Q: The target is a DUF6894 domain-containing protein from Alphaproteobacteria: MPRYFFHVRDGQSLPDRTGKELPNISAAKQQAVHLAGGLLKADNGAFWSGEEWQMEVVDEAGLVLFTLDFLATESPAVRAGRSAGQG

The starting binder is an antibody Fv: VH: QVQLQQSGAELVKPGASVKISCKASGVSLTSLYINWVKQRPGKGLEWIGQIYLYNGDTNYNGKFKGKATLTADKSSSTAYMQLSSLSSEDSAVYFCARKFTPGGSGIMDYWGQGTSVTVSS VL: DIQMTQTTSSLSASLGDRVTISCRASQDISVLLNWYQQKPDGTVKLLIYYAWQLYSGVPSRFSGSGSGTDYSLTISNLEQEDIATYFCQQFLNGRPTFGGGTKLEIK

The two are predicted to dock like this:
């Protein structure tokens, strides 16, 4: 079974040095979305502090297979501190 | 190298307050989130809350609102927890622990040595 | 609150054994599960995060597995320094909760 590594970056790198065996890349994509969704949800809205979020999934050879990027862009007219969206 | 040094053991009377400290070293202030965890013998571990030292933002376990107050002194990289209206149920070891990554809130990689609080009867 | 259950509170094994410690969540926690080791002197260390990822400096005889509600920590080739209490902990929704712990002793 192929082994996939799920590296996370959120201002700092958090490498997956263990990896997880999954049957194919479709399963790796599913796992990536499941983990990413959980992590963004668990961040309790801290993502809106402007940090870019990325997951990079690589194979055993170190080849990047795909990335997930989660980016929020706030318009200049709306600052988190000036808007009604207080936390 | 990241280190969390907690203040020493406290023996306090019922109804009093106590303030314990957690001094961080070897870590950037902008990545310094400190969690507080209570451990009573036989009761396991309970998360109390988290403070971001950079701006003082807090997030509490609702069970500890009114009991615990988290503050910080960012100039000294020190987090504080005050426990009020102490009773025997507050006798425990209290840990501080650093959040491992901004994207992984709830992962605690470096733990302080623990501070024993004993509420005398 | 998401309840974490470690049904085995105490476990005895021999040096060199392979042991598995179980942890169950009251709901799907999306592999947002950590394992901690608390030594008899009270010191706490992170072993595993995201259910399977080994924290830096942790020996490879430790491994984690599971998904959904069921998770496990496995220690292969048990050593004397592995005497400790092991806690699972979830962090879905940003409010951590811990299992009751499993105390590992060596006979």
């Amino acid at each position: 079974m192929p082994r996939y590594f799920f590296h996370v970056r959120d201002g700092q790198s958090l490498p997956d040095r263990t990896g997880k065996e999954l049957p194919n890349i479709s399963a790796a994509k599913q796992q990536a979305v499941h983990l990413a969704g959980g992590l963004l949800k668990a961040d309790n809205g801290a993502f809106w502090s402007g940090e870019e979020w990325q997951m990079e999934v690589v194979d055993e050879a170190g080849l990047v297979l795909f990335t997930l990027d989660f980016l929020a862009t706030e318009s200049p007219a709306v600052r988190a501190g000036r808007s009604a969206g207080q936390g | 190298q990241v280190q969390l040094q907690q203040s020493g053991a406290e023996l306090v009377k019922p109804g009093a307050s106590v303030k314990i400290s957690c001094k961080a070293s070897g870590v950037s202030l902008t990545s310094l989130y400190i969690n507080w965890v209570k451990q009573r013998p036989g009761k396991g571990l309970e998360w109390i809350g988290q403070i971001y030292l950079y701006n003082g933002d807090t997030n509490y376990n609702g069970k500890f609102k009114g009991k615990a107050t988290l503050t910080a002194d960012k100039s000294s990289s020190t987090a504080y927890m005050q426990l009020s209206s102490l009773s025997s149920e507050d006798s425990a070891v209290y840990f501080c622990a650093r959040k491992f990554t901004p994207g992984g809130s709830g992962i605690m990689d470096y733990w302080g040595q623990g501070t024993s609080v004993t509420v005398s009867s | 609150d998401i309840q974490m259950t470690q049904t085995t509170s105490s476990l005895s094994a021999s040096l060199g054994d392979r042991v598995t410690i179980s942890c169950r969540a009251s709901q799907d926690i999306s592999v947002l599960l950590n394992w901690y080791q608390q030594k008899p002197d009270g010191t706490v260390k992170l072993l595993i995060y995201y259910a399977w990822q080994l924290y830096s400096g942790v020996p490879s005889r430790f491994s984690g597995s599971g998904s959904g509600t069921d998770y496990s920590l496995t220690i292969s080739n048990l050593e004397q320094e592995d005497i400790a209490t092991y806690f699972c902990q979830q962090f879905l929704n940003g409010r951590p909760t811990f299992g009751g712990g499993t105390k590992l002793e060596i006979k």

What is the site like?

A: It combines a helical face, neighbouring loops and a few strand residues, mixing hydrophobic and charged side chains. The structures are modelled, so every binding effect is a prediction, not a measurement. Binder residues carry a VH or VL label, numbered sequentially along each chain; the others are the target's.

Q: Is VH S105W with VL Y50L an upgrade over the start?

A: Yes, a predicted upgrade, and it becomes the current lead. VH Ser105 hydrogen-bonds to the target's Ala42 backbone, whereas tryptophan spreads across Val8, Asp10, Leu14 and Leu39. VL Leu50 keeps the tyrosine's Leu35 contact but gives up Leu14 and Leu39. Covering a largely hydrophobic patch with tryptophan plausibly helps, though neither swap is tested alone.

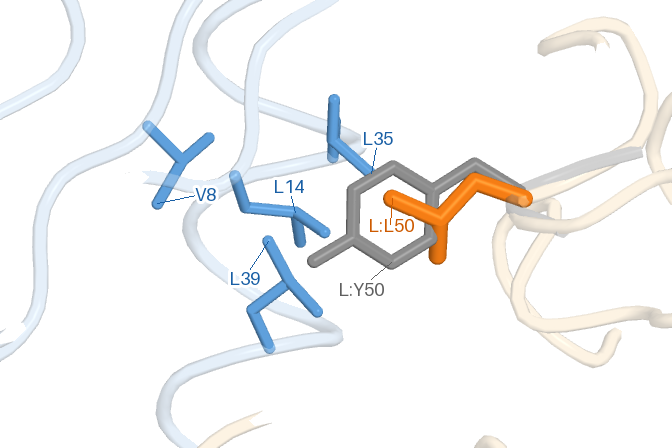
VL Y50L, with the old side chain gray, the new one orange, and target Val8, Leu14, Leu35 and Leu39 blue. Here and below, any dashes link polar atoms that lie close in one sampled model; some don't hold up in repeat predictions, and the text doesn't count them.

Q: Could you say whether VL Q53K with VL L92R is favourable?

A: Strongly unfavourable, by prediction. VL Lys53 keeps the glutamine's Asp16 contact and adds a hydrogen bond to the Phe6 backbone. But where VL Leu92 rests against Lys41, arginine brings two positive charges together, suggesting repulsion. VL Val31 also loses Leu35.

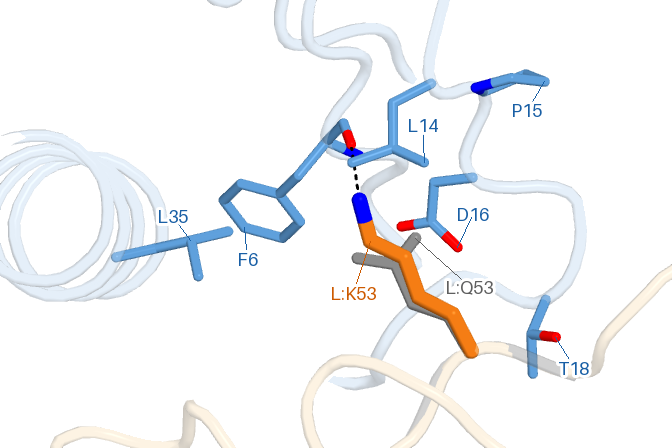
VL Q53K near target Phe6 and Asp16.

Q: Any binding benefit from VH G106H with VL S30Y?

A: Yes, a predicted benefit, and both carry forward. VL Ser30 touches only His34, while tyrosine extends along the helix to Gly38 and Lys41 too. VL Asp28 gains a hydrogen bond to His34, and VH Trp105 reaches Ala42. VH position 106 has no stable target contact either way, so the tyrosine is the likelier contributor, although the histidine could act indirectly.

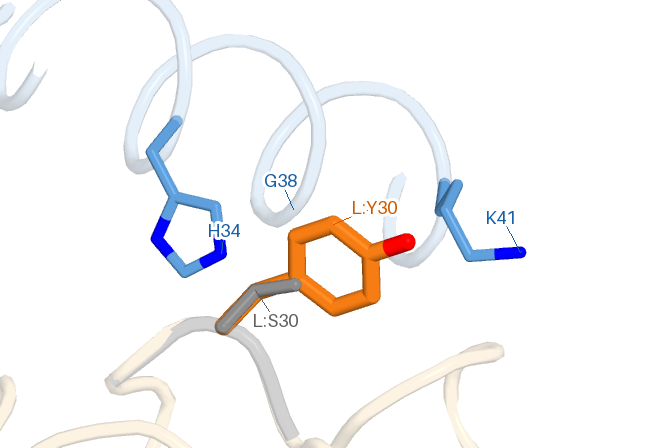
VL S30Y beside target His34, Gly38 and Lys41.

Q: Is binding impaired by VL Y49W with VL W52D?

A: Yes, predicted binding is severely impaired. In the current lead, VL Tyr49 touches Leu14 and hydrogen-bonds to the Pro15 backbone, while VL Trp52 lies against Phe6, Gly19, Lys20 and Gln31 and hydrogen-bonds to Asp16. The variant cannot be placed reliably, so its contacts are unknown. Trading a broad ring for a negative charge near Asp16 is one plausible cause.

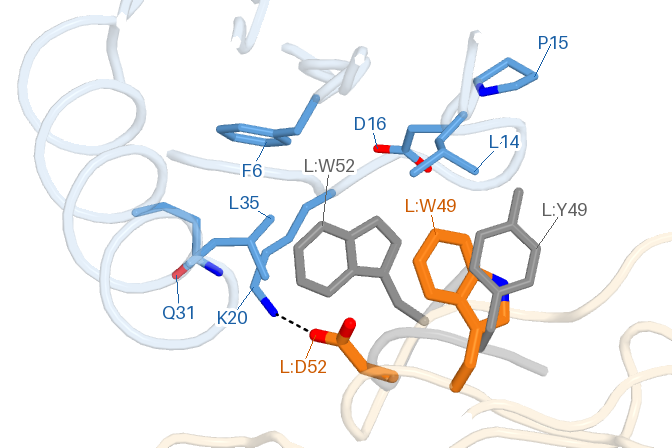
VL W52D and Y49W with target Phe6, Leu14, Pro15 and Asp16.

Q: How would you classify VH G104T with VL Q53Y for affinity?

A: Sharply affinity-reducing in the model. VH Gly104 shares a backbone hydrogen bond with Ala42; threonine bonds to Ala42, Asp43 and Asn44. VL Tyr53 keeps Asp16 and adds Phe6 and Pro15. Against these gains, VL Leu50 loses Leu14 and Leu35, both of which it touches in the current lead. The contacts don't readily explain so large a drop.

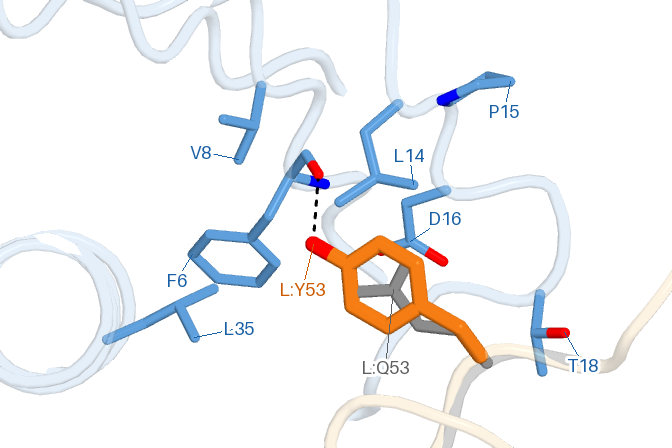
VL Q53Y among target Phe6, Pro15, Asp16 and Leu35.

Q: Is VL Y30K with VL L50A an upgrade over the current lead?

A: No, it's a large predicted downgrade. VL Lys30 keeps Gly38 but loses His34 and Lys41, and VL Ala50 no longer reaches Leu14 or Leu35. VH Phe100 and VH Trp105 lose Leu14 too, although VH Pro102 picks it up. Thinner hydrophobic packing probably matters.

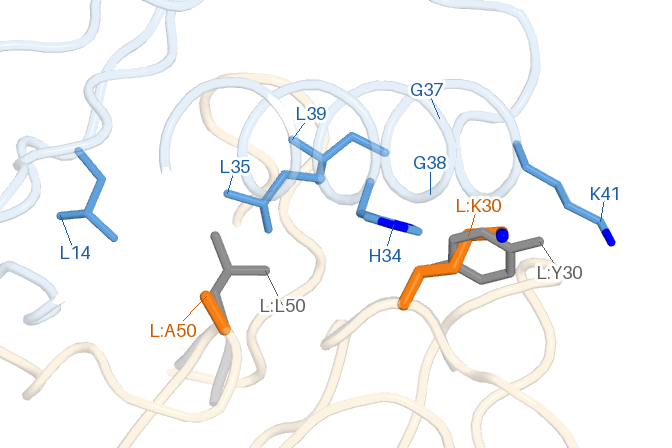
VL Y30K and L50A with target Leu14, His34, Leu35, Gly38 and Lys41.

Q: Is VL Y30N with VL Q53Y a favourable change?

A: No, it's predicted to be very unfavourable. VL Asn30 hydrogen-bonds to the His34 backbone and keeps Gly38, but both it and VL Leu92 lose Lys41. VL Tyr53 adds Pro15 and a bond to the Phe6 backbone. The new hydrogen bonds may not repay the lost packing along the helix.

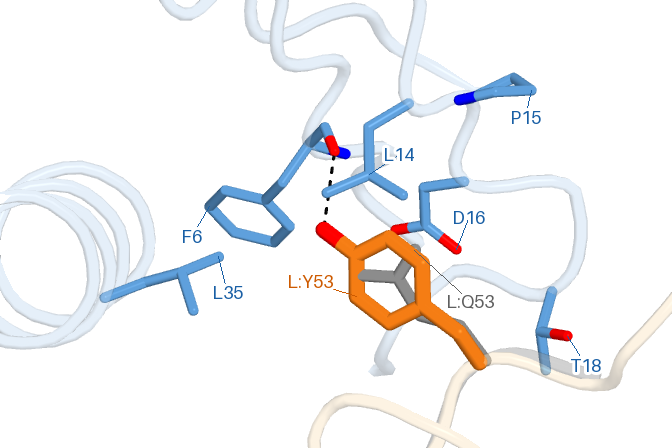
VL Q53Y beside target Phe6, Pro15 and Asp16.

Q: Any benefit from VL L32V with VL L92I?

A: None; the pair is a major predicted liability. VL Val32 keeps Gly38 but trades Leu39 for Ala42, and VL Ile92 adds Ala42 alongside Lys41. VH Trp105 loses Asp10, Leu14 and its hydrogen bond to the Leu39 backbone. Both new side chains branch closer to the backbone than leucine, which may shift the wider fit.

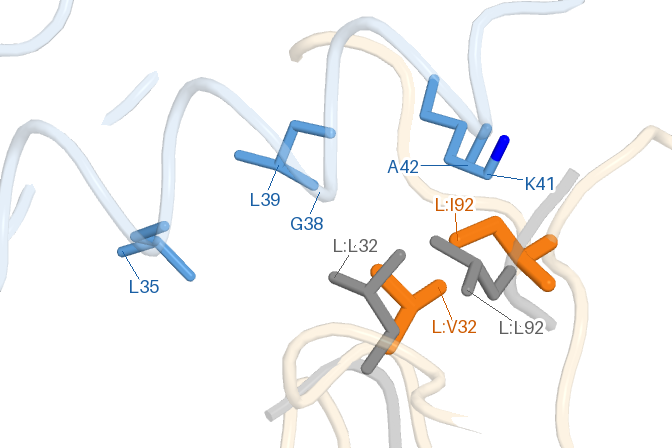
VL L32V and L92I with target Gly38, Leu39, Lys41 and Ala42.

Q: Does VL Y49I with VL Q53Y impair binding?

A: Yes, heavily, according to the prediction. VL Ile49 lacks the tyrosine's ring and hydroxyl, and loses both Leu14 and the Pro15 hydrogen bond. VL Tyr53 adds Phe6, Pro15 and Leu35, but VL Val31 loses Leu35 and VL Trp52 stops packing against Asp16. The framework tyrosine may be an anchor, though this trial doesn't isolate it.

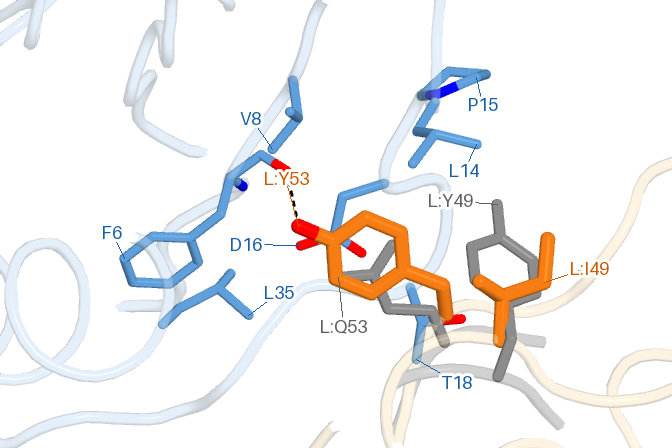
VL Q53Y and Y49I with target Phe6, Leu14, Pro15 and Leu35.

Q: Where does VL L54S with VL F91Y fall for affinity?

A: It's computed to be strongly affinity-reducing. VL Ser54 preserves the backbone hydrogen bond to Thr18. VL Phe91 sits against Leu39 and Ala42, whereas tyrosine only grazes them, and VH Trp105 loses Asp10, Ala42 and its Leu39 bond. A hydroxyl may fit poorly in this nonpolar spot.

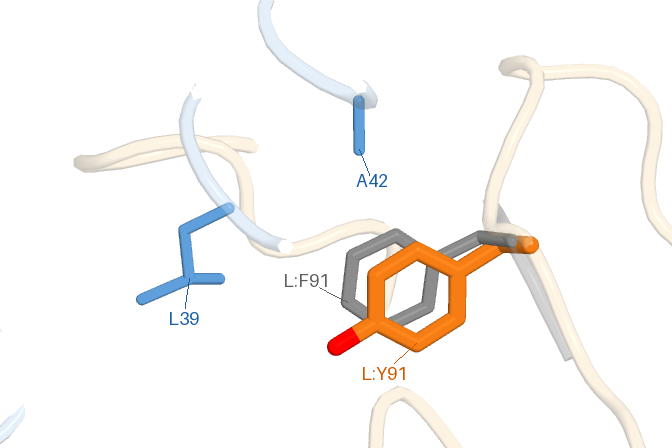
VL F91Y beside target Leu39 and Ala42.

Q: Is VL D28G with VL G94S an upgrade?

A: No, it's a predicted sideways move, so the current lead stays. VL Gly28 gives up the aspartate's hydrogen bond to His34, while VL Ser94 firms up a faint contact with Asn44. Either the effects cancel or neither matters much.

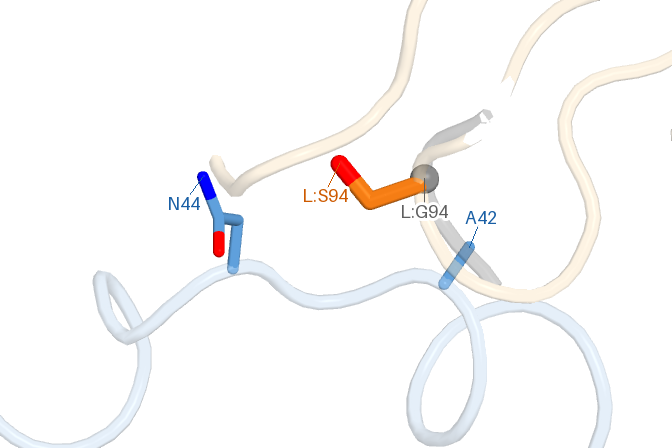
VL G94S near target Ala42 and Asn44.

Q: Would you call VL Y30F with VL N93D favourable?

A: Neutral in the prediction, and neither is kept. VL Phe30 holds His34 and Gly38 but loses Lys41. VL Asp93 drops the asparagine's marginal contacts, and VL Leu50 loses Leu35. This suggests that the ring at VL position 30 matters more than its hydroxyl.

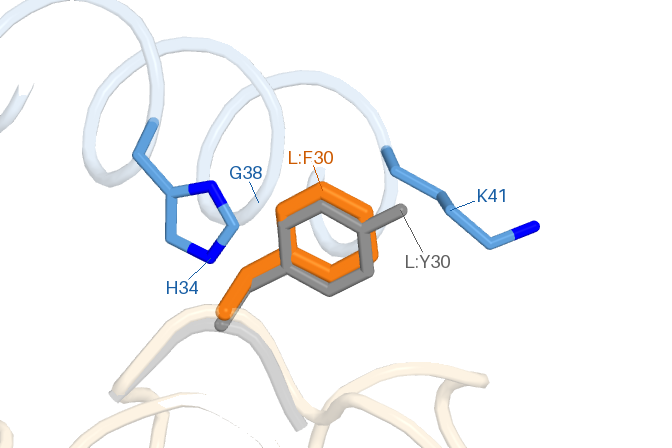
VL Y30F with target His34, Gly38 and Lys41.

Q: Any binding benefit from VL Q53H with VL N93Y?

A: No benefit or harm is predicted, so the current lead stands. VL His53 keeps Asp16 and bonds to the Phe6 backbone, and VL Tyr93 settles against Lys41, which asparagine only brushes. Losses elsewhere, including the bond from VL Asp28 to His34, may offset these gains.

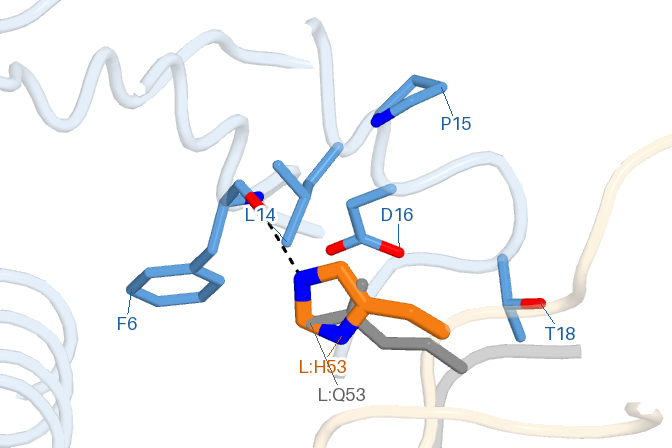
VL Q53H near target Phe6 and Asp16.

Q: Is binding impaired by VH G103E with VL L32Q?

A: Yes, it's expected to be badly impaired. VH Glu103, like the glycine, only skims Asp43, and VL Gln32 retains the leucine's Gly38 and Leu39 contacts. However, VL Tyr30 loses Lys41, and VL Trp52 loses packing with Asp16. A polar amide against Leu39, or an acid near Asp43, could be costly.

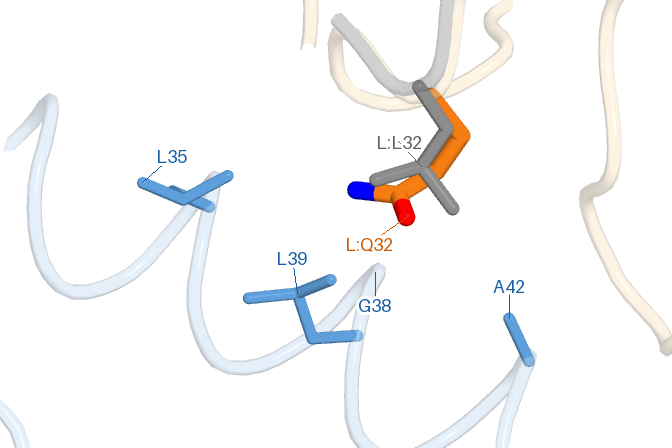
VL L32Q beside target Gly38 and Leu39.

Q: How would you classify VL A51D with VL Q53F?

A: Affinity-enhancing in the model, and it becomes the current lead. Where VL Gln53 touches only Asp16, phenylalanine also meets Phe6, Val8, Leu14, Pro15 and Leu35. VL Asp51 just brushes Lys20, where alanine has no lasting contact. VH Thr101 gains Gln12 and Leu14, while VL Leu50 loses Leu14 and Leu35 and VL Asp28 loses its His34 bond. The ring probably fills a hydrophobic hollow, though the aspartate may contribute.

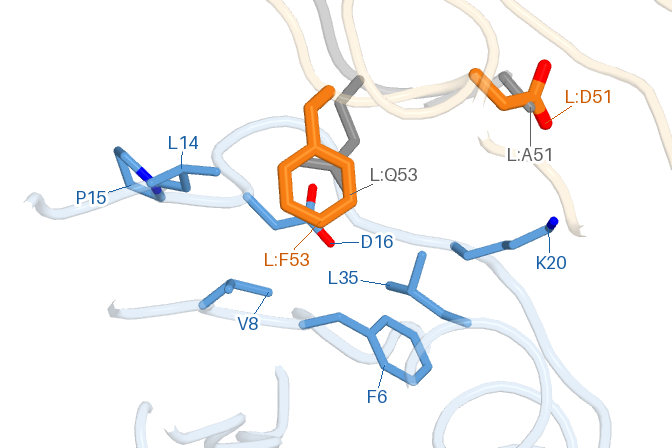
VL Q53F and A51D with target Phe6, Val8, Leu14, Lys20 and Leu35.

Q: Which design is best overall?

A: That one, with a confidently modelled interface and far better predicted binding than the start. It carries VH S105W and G106H, plus VL S30Y, Y50L, A51D and Q53F.

Its sequence is: VH: QVQLQQSGAELVKPGASVKISCKASGVSLTSLYINWVKQRPGKGLEWIGQIYLYNGDTNYNGKFKGKATLTADKSSSTAYMQLSSLSSEDSAVYFCARKFTPGGWHIMDYWGQGTSVTVSS VL: DIQMTQTTSSLSASLGDRVTISCRASQDIYVLLNWYQQKPDGTVKLLIYLDWFLYSGVPSRFSGSGSGTDYSLTISNLEQEDIATYFCQQFLNGRPTFGGGTKLEIK

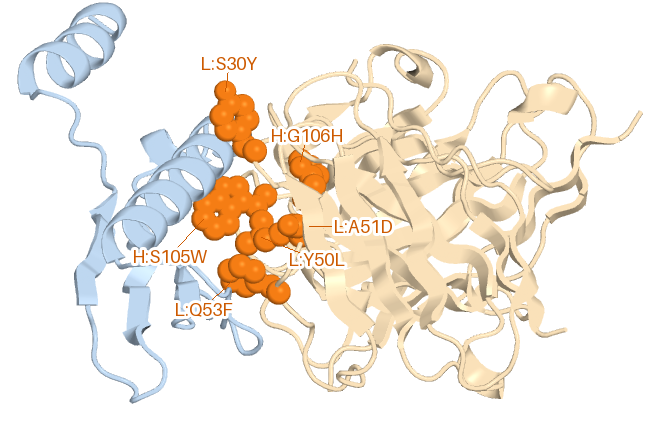
The final complex, with the target pale blue, the binder pale orange, and side chains that differ from the start as orange spheres.

Q: What does this target want from a binder?

A: The swaps all come in pairs, so individual roles are inferred. The predictions favour aromatic rings over the hydrophobic patch around Val8, Leu14, Leu35 and Leu39, supplied by VH Trp105 and VL Phe53. Along the helix, they favour tyrosine or phenylalanine at VL position 30, with nonpolar VL Leu32, VL Phe91 and VL Leu92. By the Pro15 to Thr18 loop, they favour keeping VL Tyr49 and VL Trp52, which combine packing with hydrogen bonds.

They disfavour shrinking these side chains, placing positive charge beside Lys41, and adding polar groups against Leu39. Close substitutes deserve caution too: every variant with VL Tyr53 fares far worse in the predictions despite its extra hydrogen bond, though the accompanying swaps may be responsible.